Recognition of a BrnT family toxin by a nanobody

The site on this bacterial BrnT family toxin poses a mixed chemical problem. Aromatic and aliphatic side chains, spread over helices, strands and loops, lie close to charged groups, so a binder has to cover nonpolar surface without stripping water from polar atoms and leaving them unpaired. The binder here is a nanobody. All structures and outcomes that follow are computed, so they are plausible predictions that no measurement has checked.

Target sequence: MDHRSDSTAFEWDEANRDKNRTKHDVTDSESEQVFFNRPFVTDADEQHSENEVGYYALGRTNTGRRLFISYTIRGETVRVISARGMTSPERKEYEHATAEALETDSEV

Starting nanobody: QVQLVETGGGLVQPGGSLRLSCTASGFTFSRYAMNWVRQAPGKGLEWLSSIHVVPAIKTYADSVKGRFTISRDNAKNTLYLQMNSLQPDDTAVYFCARESRFSFRGSMDYWGQGTQVTVSS

Modelled complex:
């Protein structure tokens, strides 16, 4: 499945645009790429903001860079809060997903 | 037991609309990306649309972009395909399919039985 249409799925404004490039050397484009590459691991983040359910994602950029993304969903869009390299425990979680993906995609 | 059951197919006139539903059971629906795929008579499978585990993220084949809208309701374990401006070329069996959670290629590991859509005057 390689034919995909991009829709406007991300909210970028003055508060979050370019923030992660400045802070963590992660471009806004790299953050978006994580959501379109596989494997993609996500779950609710137990550290919620007061009025929004937060989520985290573990994934890869188009060049293979392994990132952690903190995000919320607002209506029909994703709002990236934080994007940075993975910590050691996060990499271990993602390595399990990667190992399962290799097994799933292998021909037996 | 993973099950996917499509409903909502039927006969419709050209230019008409249908909404397909796919009810999922036997797995945690919200943790999987989901796909719609169709097979016209005597043809191969044609991928139509995917919806990500993050429901705001959706993709479409060029052949249906602007006419079809994928959505999901994780509370109801249900995937939807709203199909507008239907034409005879849209006549097919429509399947929902679960994407493997851990796959580099977006492999689809479980499929529904399909629902027939017929667009004819």
């Amino acid at each position: 499945m390689d034919h995909r249409s991009d829709s406007t799925a991300f909210e970028w404004d003055e508060a979050n645009r370019d923030k992660n490039r400045t802070k963590h050397d992660v471009t806004d484009s790299e953050s978006e790429q994580v959501f379109f590459n596989r494997p993609f691991v996500t779950d609710a983040d137990e550290q919620h903001s007061e009025n929004e359910v937060g989520y985290y994602a573990l994934g890869r950029t188009n060049t293979g860079r392994r990132l952690f993304i903190s995000y919320t969903i607002r209506g029909e869009t994703v709002r990236v809060i934080s994007a940075r390299g993975m910590t050691s425990p996060e990499r271990k979680e993602y390595e399990h997903a990667t190992a399962e993906a290799l097994e799933t995609d292998s021909e037996v | 037991q993973v099950q996917l059951v499509e409903t909502g197919g039927g006969l419709v006139q050209p230019g008409g609309s249908l909404r397909l539903s796919c009810t999922a059971s036997g797995f945690t629906f919200s943790r999987y990306a989901m796909n719609w795929v169709r097979q016209a008579p005597g043809k191969g499978l044609e991928w139509l649309s995917s919806i990500h585990v993050v429901p705001a993220i959706k993709t479409y084949a060029d052949s249906v972009k602007g006419r079809f809208t994928i959505s999901r309701d994780n509370a109801k374990n249900t995937l939807y395909l709203q199909m507008n401006s239907l034409q005879p070329d849209d006549t097919a069996v429509y399947f929902c399919a679960r994407e493997s959670r851990f796959s580099f290629r977006g492999s689809m590991d479980y499929w529904g039985q399909g629902t027939q859509v017929t667009v004819s005057s």

Residues are numbered sequentially along each chain, without an antibody numbering scheme. In the starting model, the nanobody's CDR2 loop rests against target F35, F36 and F40. Its CDR3 loop follows the largely helical target stretch from A97 to D105, and binder E99 forms a salt bridge with target R38. Each design mutates the reference, meaning the best nanobody so far, and is compared with it.

The first design evaluates R105H in CDR3, and the result is a looser predicted binder than the reference. The arginine's backbone hydrogen-bonds to target D105, whereas the histidine variant cannot be placed reliably. Histidine is shorter and mostly uncharged, so it may complement the aspartate less well.

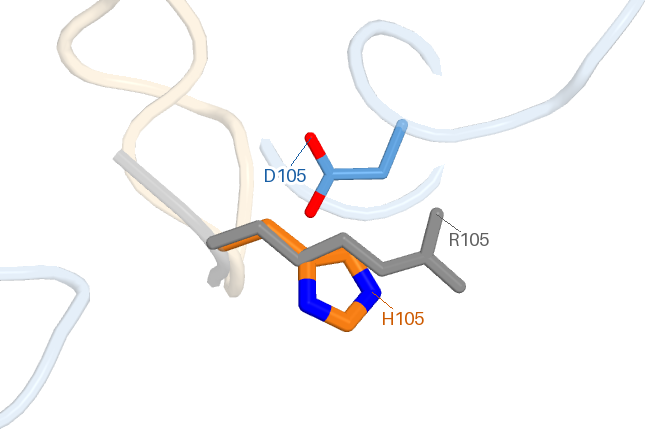
R105H is laid onto the reference pose near target D105, with the old side chain gray, the new one orange and target residues blue. Here and below, any dashes link polar atoms that lie close in one sampled model; the text goes by what most predictions agree on, which may be fewer bonds.

Judged against the reference, the R105Y variant's predicted hold is far looser. No dependable binding geometry emerges. Together with histidine, this suggests that a rigid ring is a poor substitute for a flexible, positive side chain beside target D105.

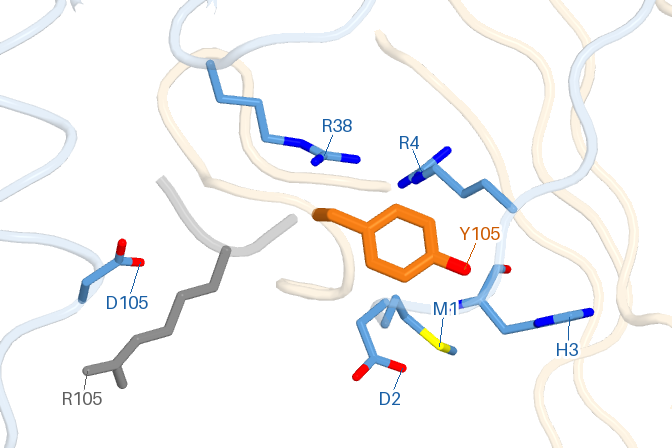
R105Y is laid onto the reference pose, with target M1 to R4, R38 and D105.

T59N in CDR2 merits a look because it is predicted to impair binding severely. The threonine lies against target R4, while the asparagine variant's position is uncertain. Losing a branched, partly nonpolar side chain may matter, but that contact hardly explains so large an effect.

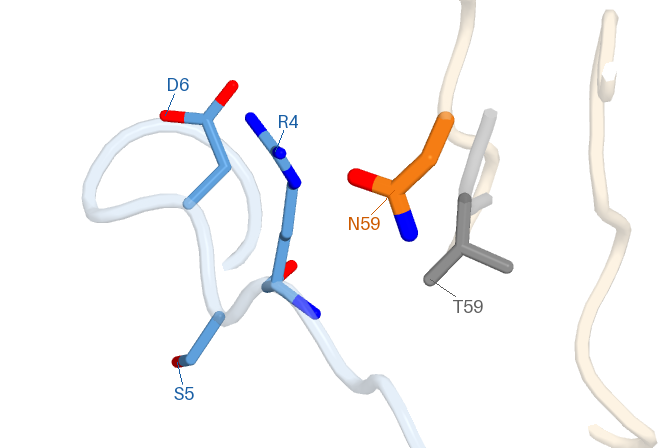
T59N is shown with target R4, S5 and D6.

With F102R in CDR3 under evaluation, the result is a far looser binder in the model. The phenylalanine covers target A97, E100 and A101, and its backbone hydrogen-bonds to target T104. The arginine variant finds no convincing fit, perhaps because a charged group suits the alanine surface poorly despite the nearby glutamate.

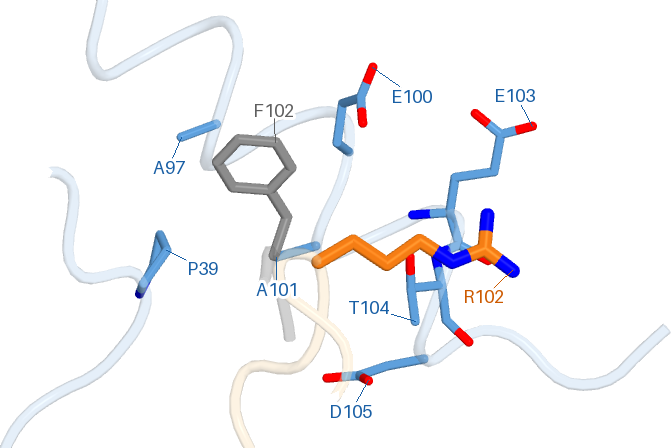
F102R is laid onto the reference pose near target A97, E100, A101 and T104.

Compared with the reference, the F104P variant has a looser predicted hold. This CDR3 phenylalanine sits among target P39, R60, T98, A101 and L102, with a backbone hydrogen bond to target D105. Proline removes the ring and restricts the backbone, which may distort the loop, although its contacts cannot be assigned.

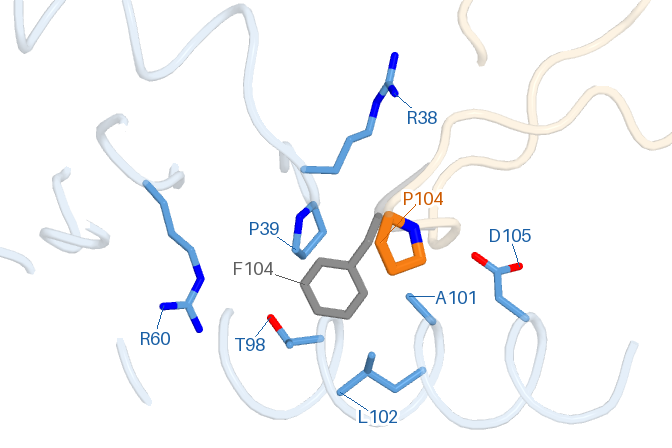
F104P is shown among target P39, R60, T98, A101, L102 and D105.

S103A in CDR3 deserves attention because it impairs predicted binding. The serine hydrogen-bonds to target D105, and the alanine variant has no well-defined placement. Since alanine lacks only the hydroxyl, that polar group probably helps to seat the loop.

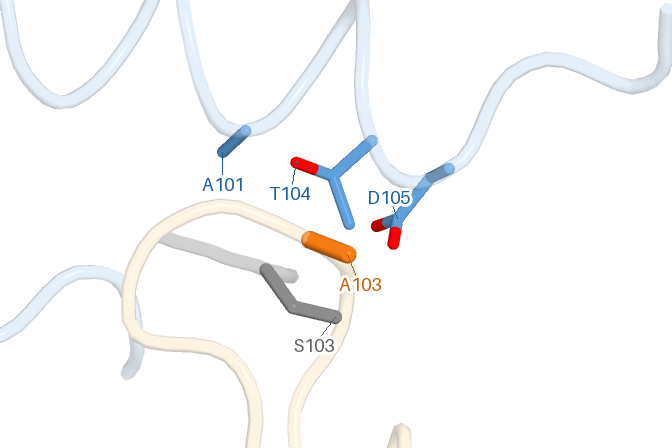
S103A is laid onto the reference pose beside target A101, T104 and D105.

The next mutation is S103H, and the resulting nanobody is expected to bind far more loosely. The model offers no trustworthy complex. Histidine can form hydrogen bonds, but its ring is probably too large to meet target D105 as serine does.

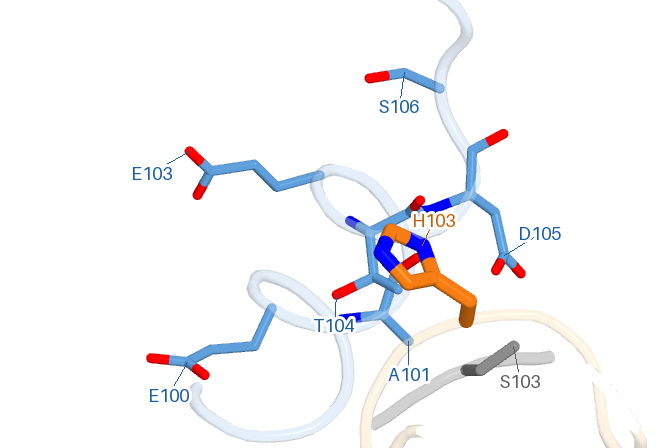
S103H is laid onto the reference pose near target E100, A101, T104 and D105.

Set against the reference, the S100I variant's predicted hold is firmer. This CDR3 serine only grazes target T104, whereas isoleucine rests against both A101 and T104, whose methyl groups plausibly suit a larger hydrocarbon partner. Elsewhere, binder A56 shifts from target T77 to A9, binder I57 shifts from target V78 to F10, binder F102 gains target T98, and framework W47 leaves target M1. The benefit may therefore include a wider resettling. S100I is carried forward in the new reference.

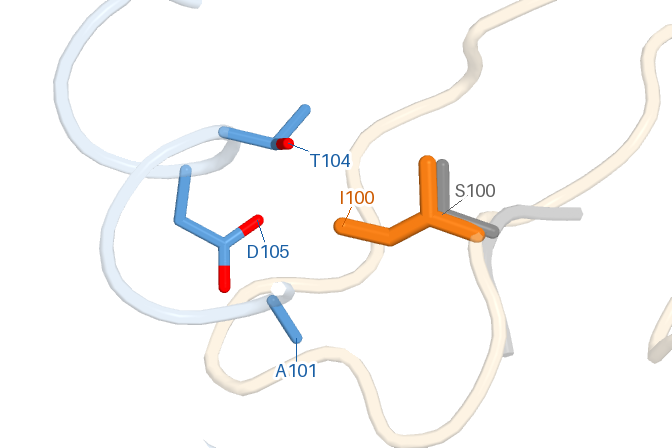
S100I is shown with target A101, T104 and D105.

H52G in CDR2 is of interest because it greatly impairs modelled binding. The histidine hydrogen-bonds to the backbone of target F35 and touches both F35 and F40. Glycine has no side chain for either role and may also slacken the loop, which would account for the variant's uncertain placement.

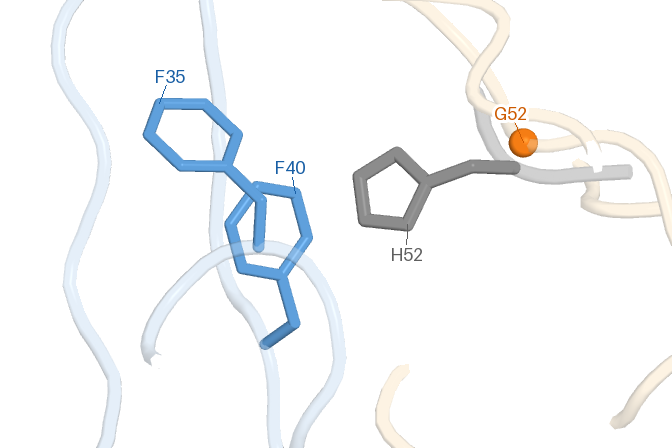
H52G is shown with target F35 and F40.

The design bearing F102M is a looser predicted binder than the reference. The phenylalanine now meets target V41, A97 and T98, and methionine keeps V41 and A97 alone. Binder I100 and F104 both lose target A101, and gains elsewhere, such as binder V54 against target F40, apparently do not compensate. A flat ring may brace this region better than a flexible chain.

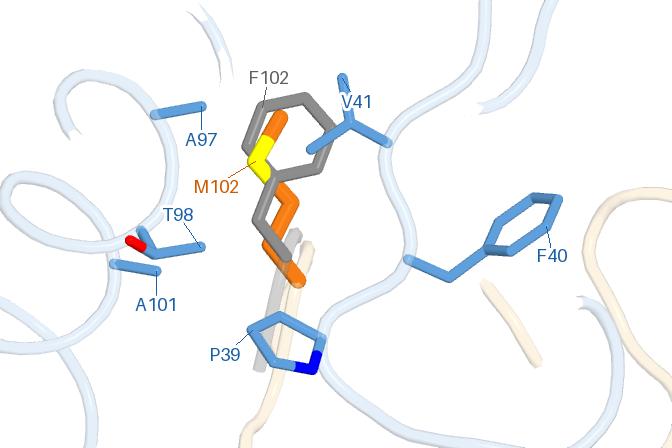
F102M is shown near target V41, A97, T98 and A101.

Relative to the reference, the F104Y variant's predicted hold is neither firmer nor looser. Tyrosine keeps the contacts with target P39, T98 and L102 and the backbone bond to D105, adds a hydrogen bond to T98, and loses A101. The new bond may merely repay the cost of taking the hydroxyl out of water. Phenylalanine stays.

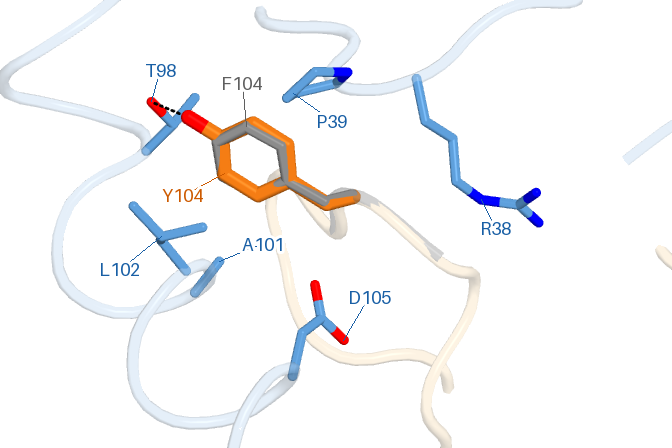
F104Y is shown among target P39, T98, A101, L102 and D105.

F104V is worth examining because it leaves predicted binding about the same. Valine retains target P39 and L102 but gives up T98, A101 and the backbone bond to D105. Binder S107 gains contact with target D105, while binder F102 loses target T98. Nonpolar contact with target P39 and L102 thus appears sufficient in this background, provided the backbone is free of proline's constraint. The reference is unchanged.

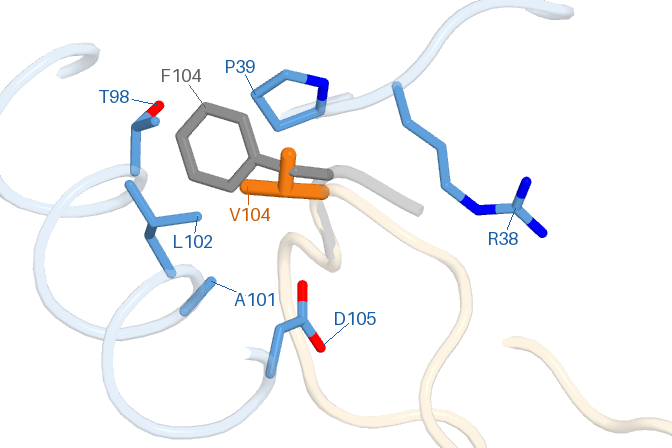
F104V is shown among target P39, T98, A101, L102 and D105.

When G106Q in CDR3 is evaluated, the modelled binder is about as tight as the reference. Glycine scarcely reaches target R38, while glutamine lies against it. Binder A56 meanwhile loses target A9 and E76, so gain and loss may cancel. The mutation is not kept.

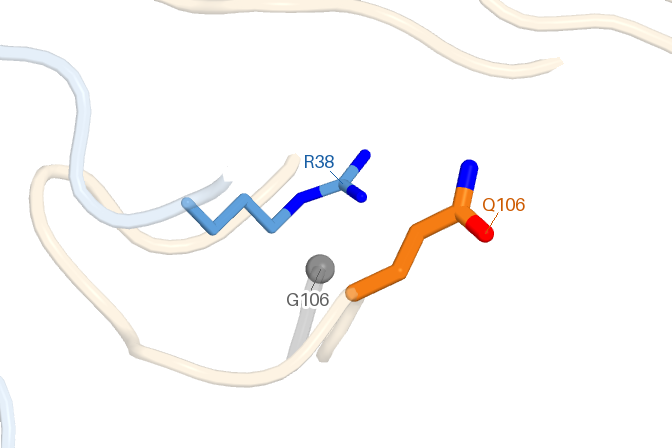
G106Q is shown beside target R38.

Judged against the reference, R105P gives a far looser predicted hold. Here the arginine leans on target D105 and hydrogen-bonds with it, through its own backbone and to that of the aspartate. Proline, which yields no reliable complex, has neither the charge nor the flexibility, and its ring may also bend the loop unfavorably.

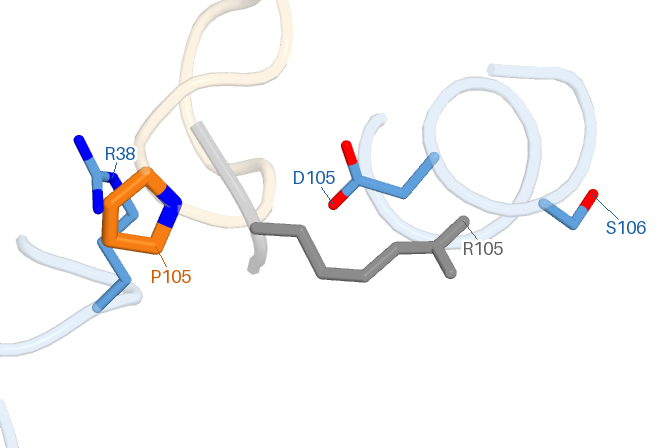
R105P is shown with target R38, D105 and S106.

F102Y merits a look because it improves predicted binding. Tyrosine meets target V41, A97 and T98 just as phenylalanine does, and binder R105 loses its backbone hydrogen bond to target D105. These contacts do not explain the gain, though the result fits a preference for an aromatic ring. F102Y joins S100I in the reference.

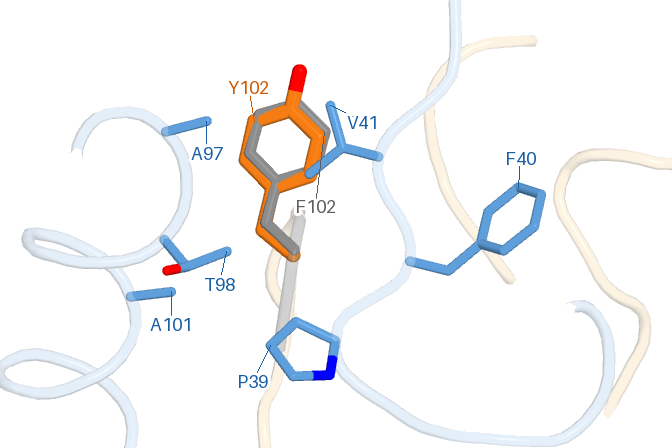
F102Y is shown near target V41, A97, T98 and A101.

The next design evaluates H52N, and the result is a tighter predicted binder than the reference. Asparagine preserves the hydrogen bond to the backbone of target F35 and the contact with F40, while giving up histidine's packing against F35. The smaller amide may make that bond with less crowding. H52N is carried forward.

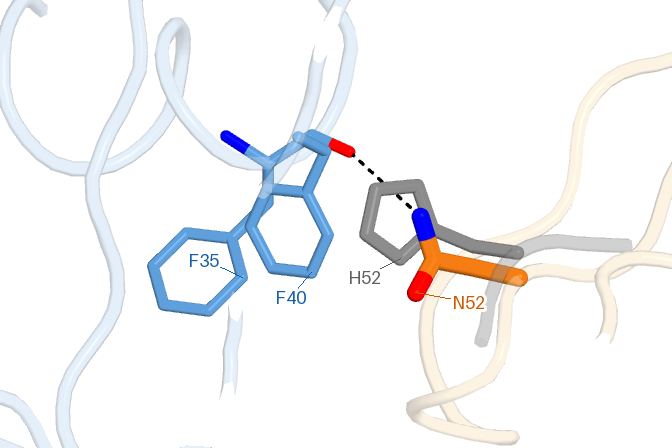
H52N is shown with target F35 and F40.

Against this reference, the N52W variant's predicted hold is far looser. Tryptophan spreads over target F35, F36, N37, R38 and F40 but loses the hydrogen bond to the F35 backbone. Broader contact apparently cannot replace that bond, and the bulky ring may also crowd the site.

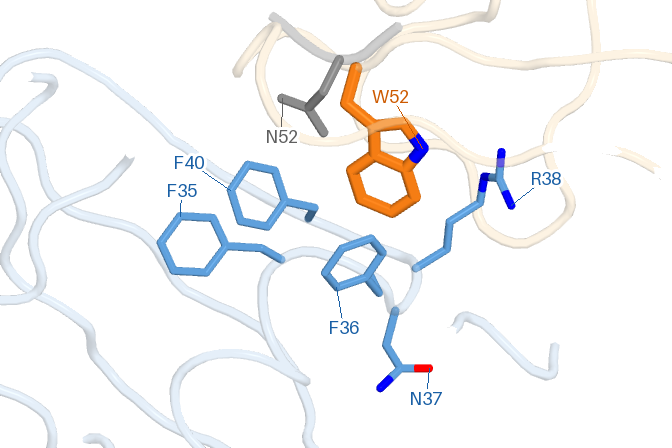
N52W is shown with target F35, F36, N37, R38 and F40.

The best design overall combines H52N, S100I and F102Y, and it is predicted to bind far better than the starting nanobody.

Final sequence: QVQLVETGGGLVQPGGSLRLSCTASGFTFSRYAMNWVRQAPGKGLEWLSSINVVPAIKTYADSVKGRFTISRDNAKNTLYLQMNSLQPDDTAVYFCAREIRYSFRGSMDYWGQGTQVTVSS

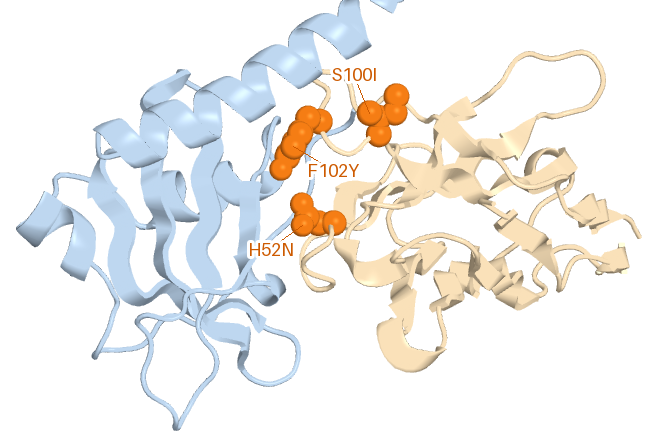
The final complex is shown with the target pale blue, the binder pale orange and the side chains that differ from the start as orange spheres.

In CDR2, the predictions favor a compact hydrogen-bonding side chain at position 52, best of all asparagine, facing the backbone of target F35. Around it, nonpolar binder residues V53, V54 and I57 cover target F10, F35, F36, F40 and Y71. Threonine is preferred to asparagine at binder position 59, which ends up against target F36.

In CDR3, alongside the salt bridge from binder E99 to target R38, they favor isoleucine at 100 against target T104, an aromatic ring at 102, preferably tyrosine, against target V41 and A97, and arginine at 105 beside target D105. Serine is preferred at binder position 103, although its initial hydrogen bond is not seen in the final model. Binder position 104 accepts phenylalanine, tyrosine or valine against target P39 and L102. The substitutions to avoid, by these predictions, are glycine or tryptophan at 52, arginine or methionine at 102, alanine or histidine at 103, aromatic rings at 105, and proline at either 104 or 105.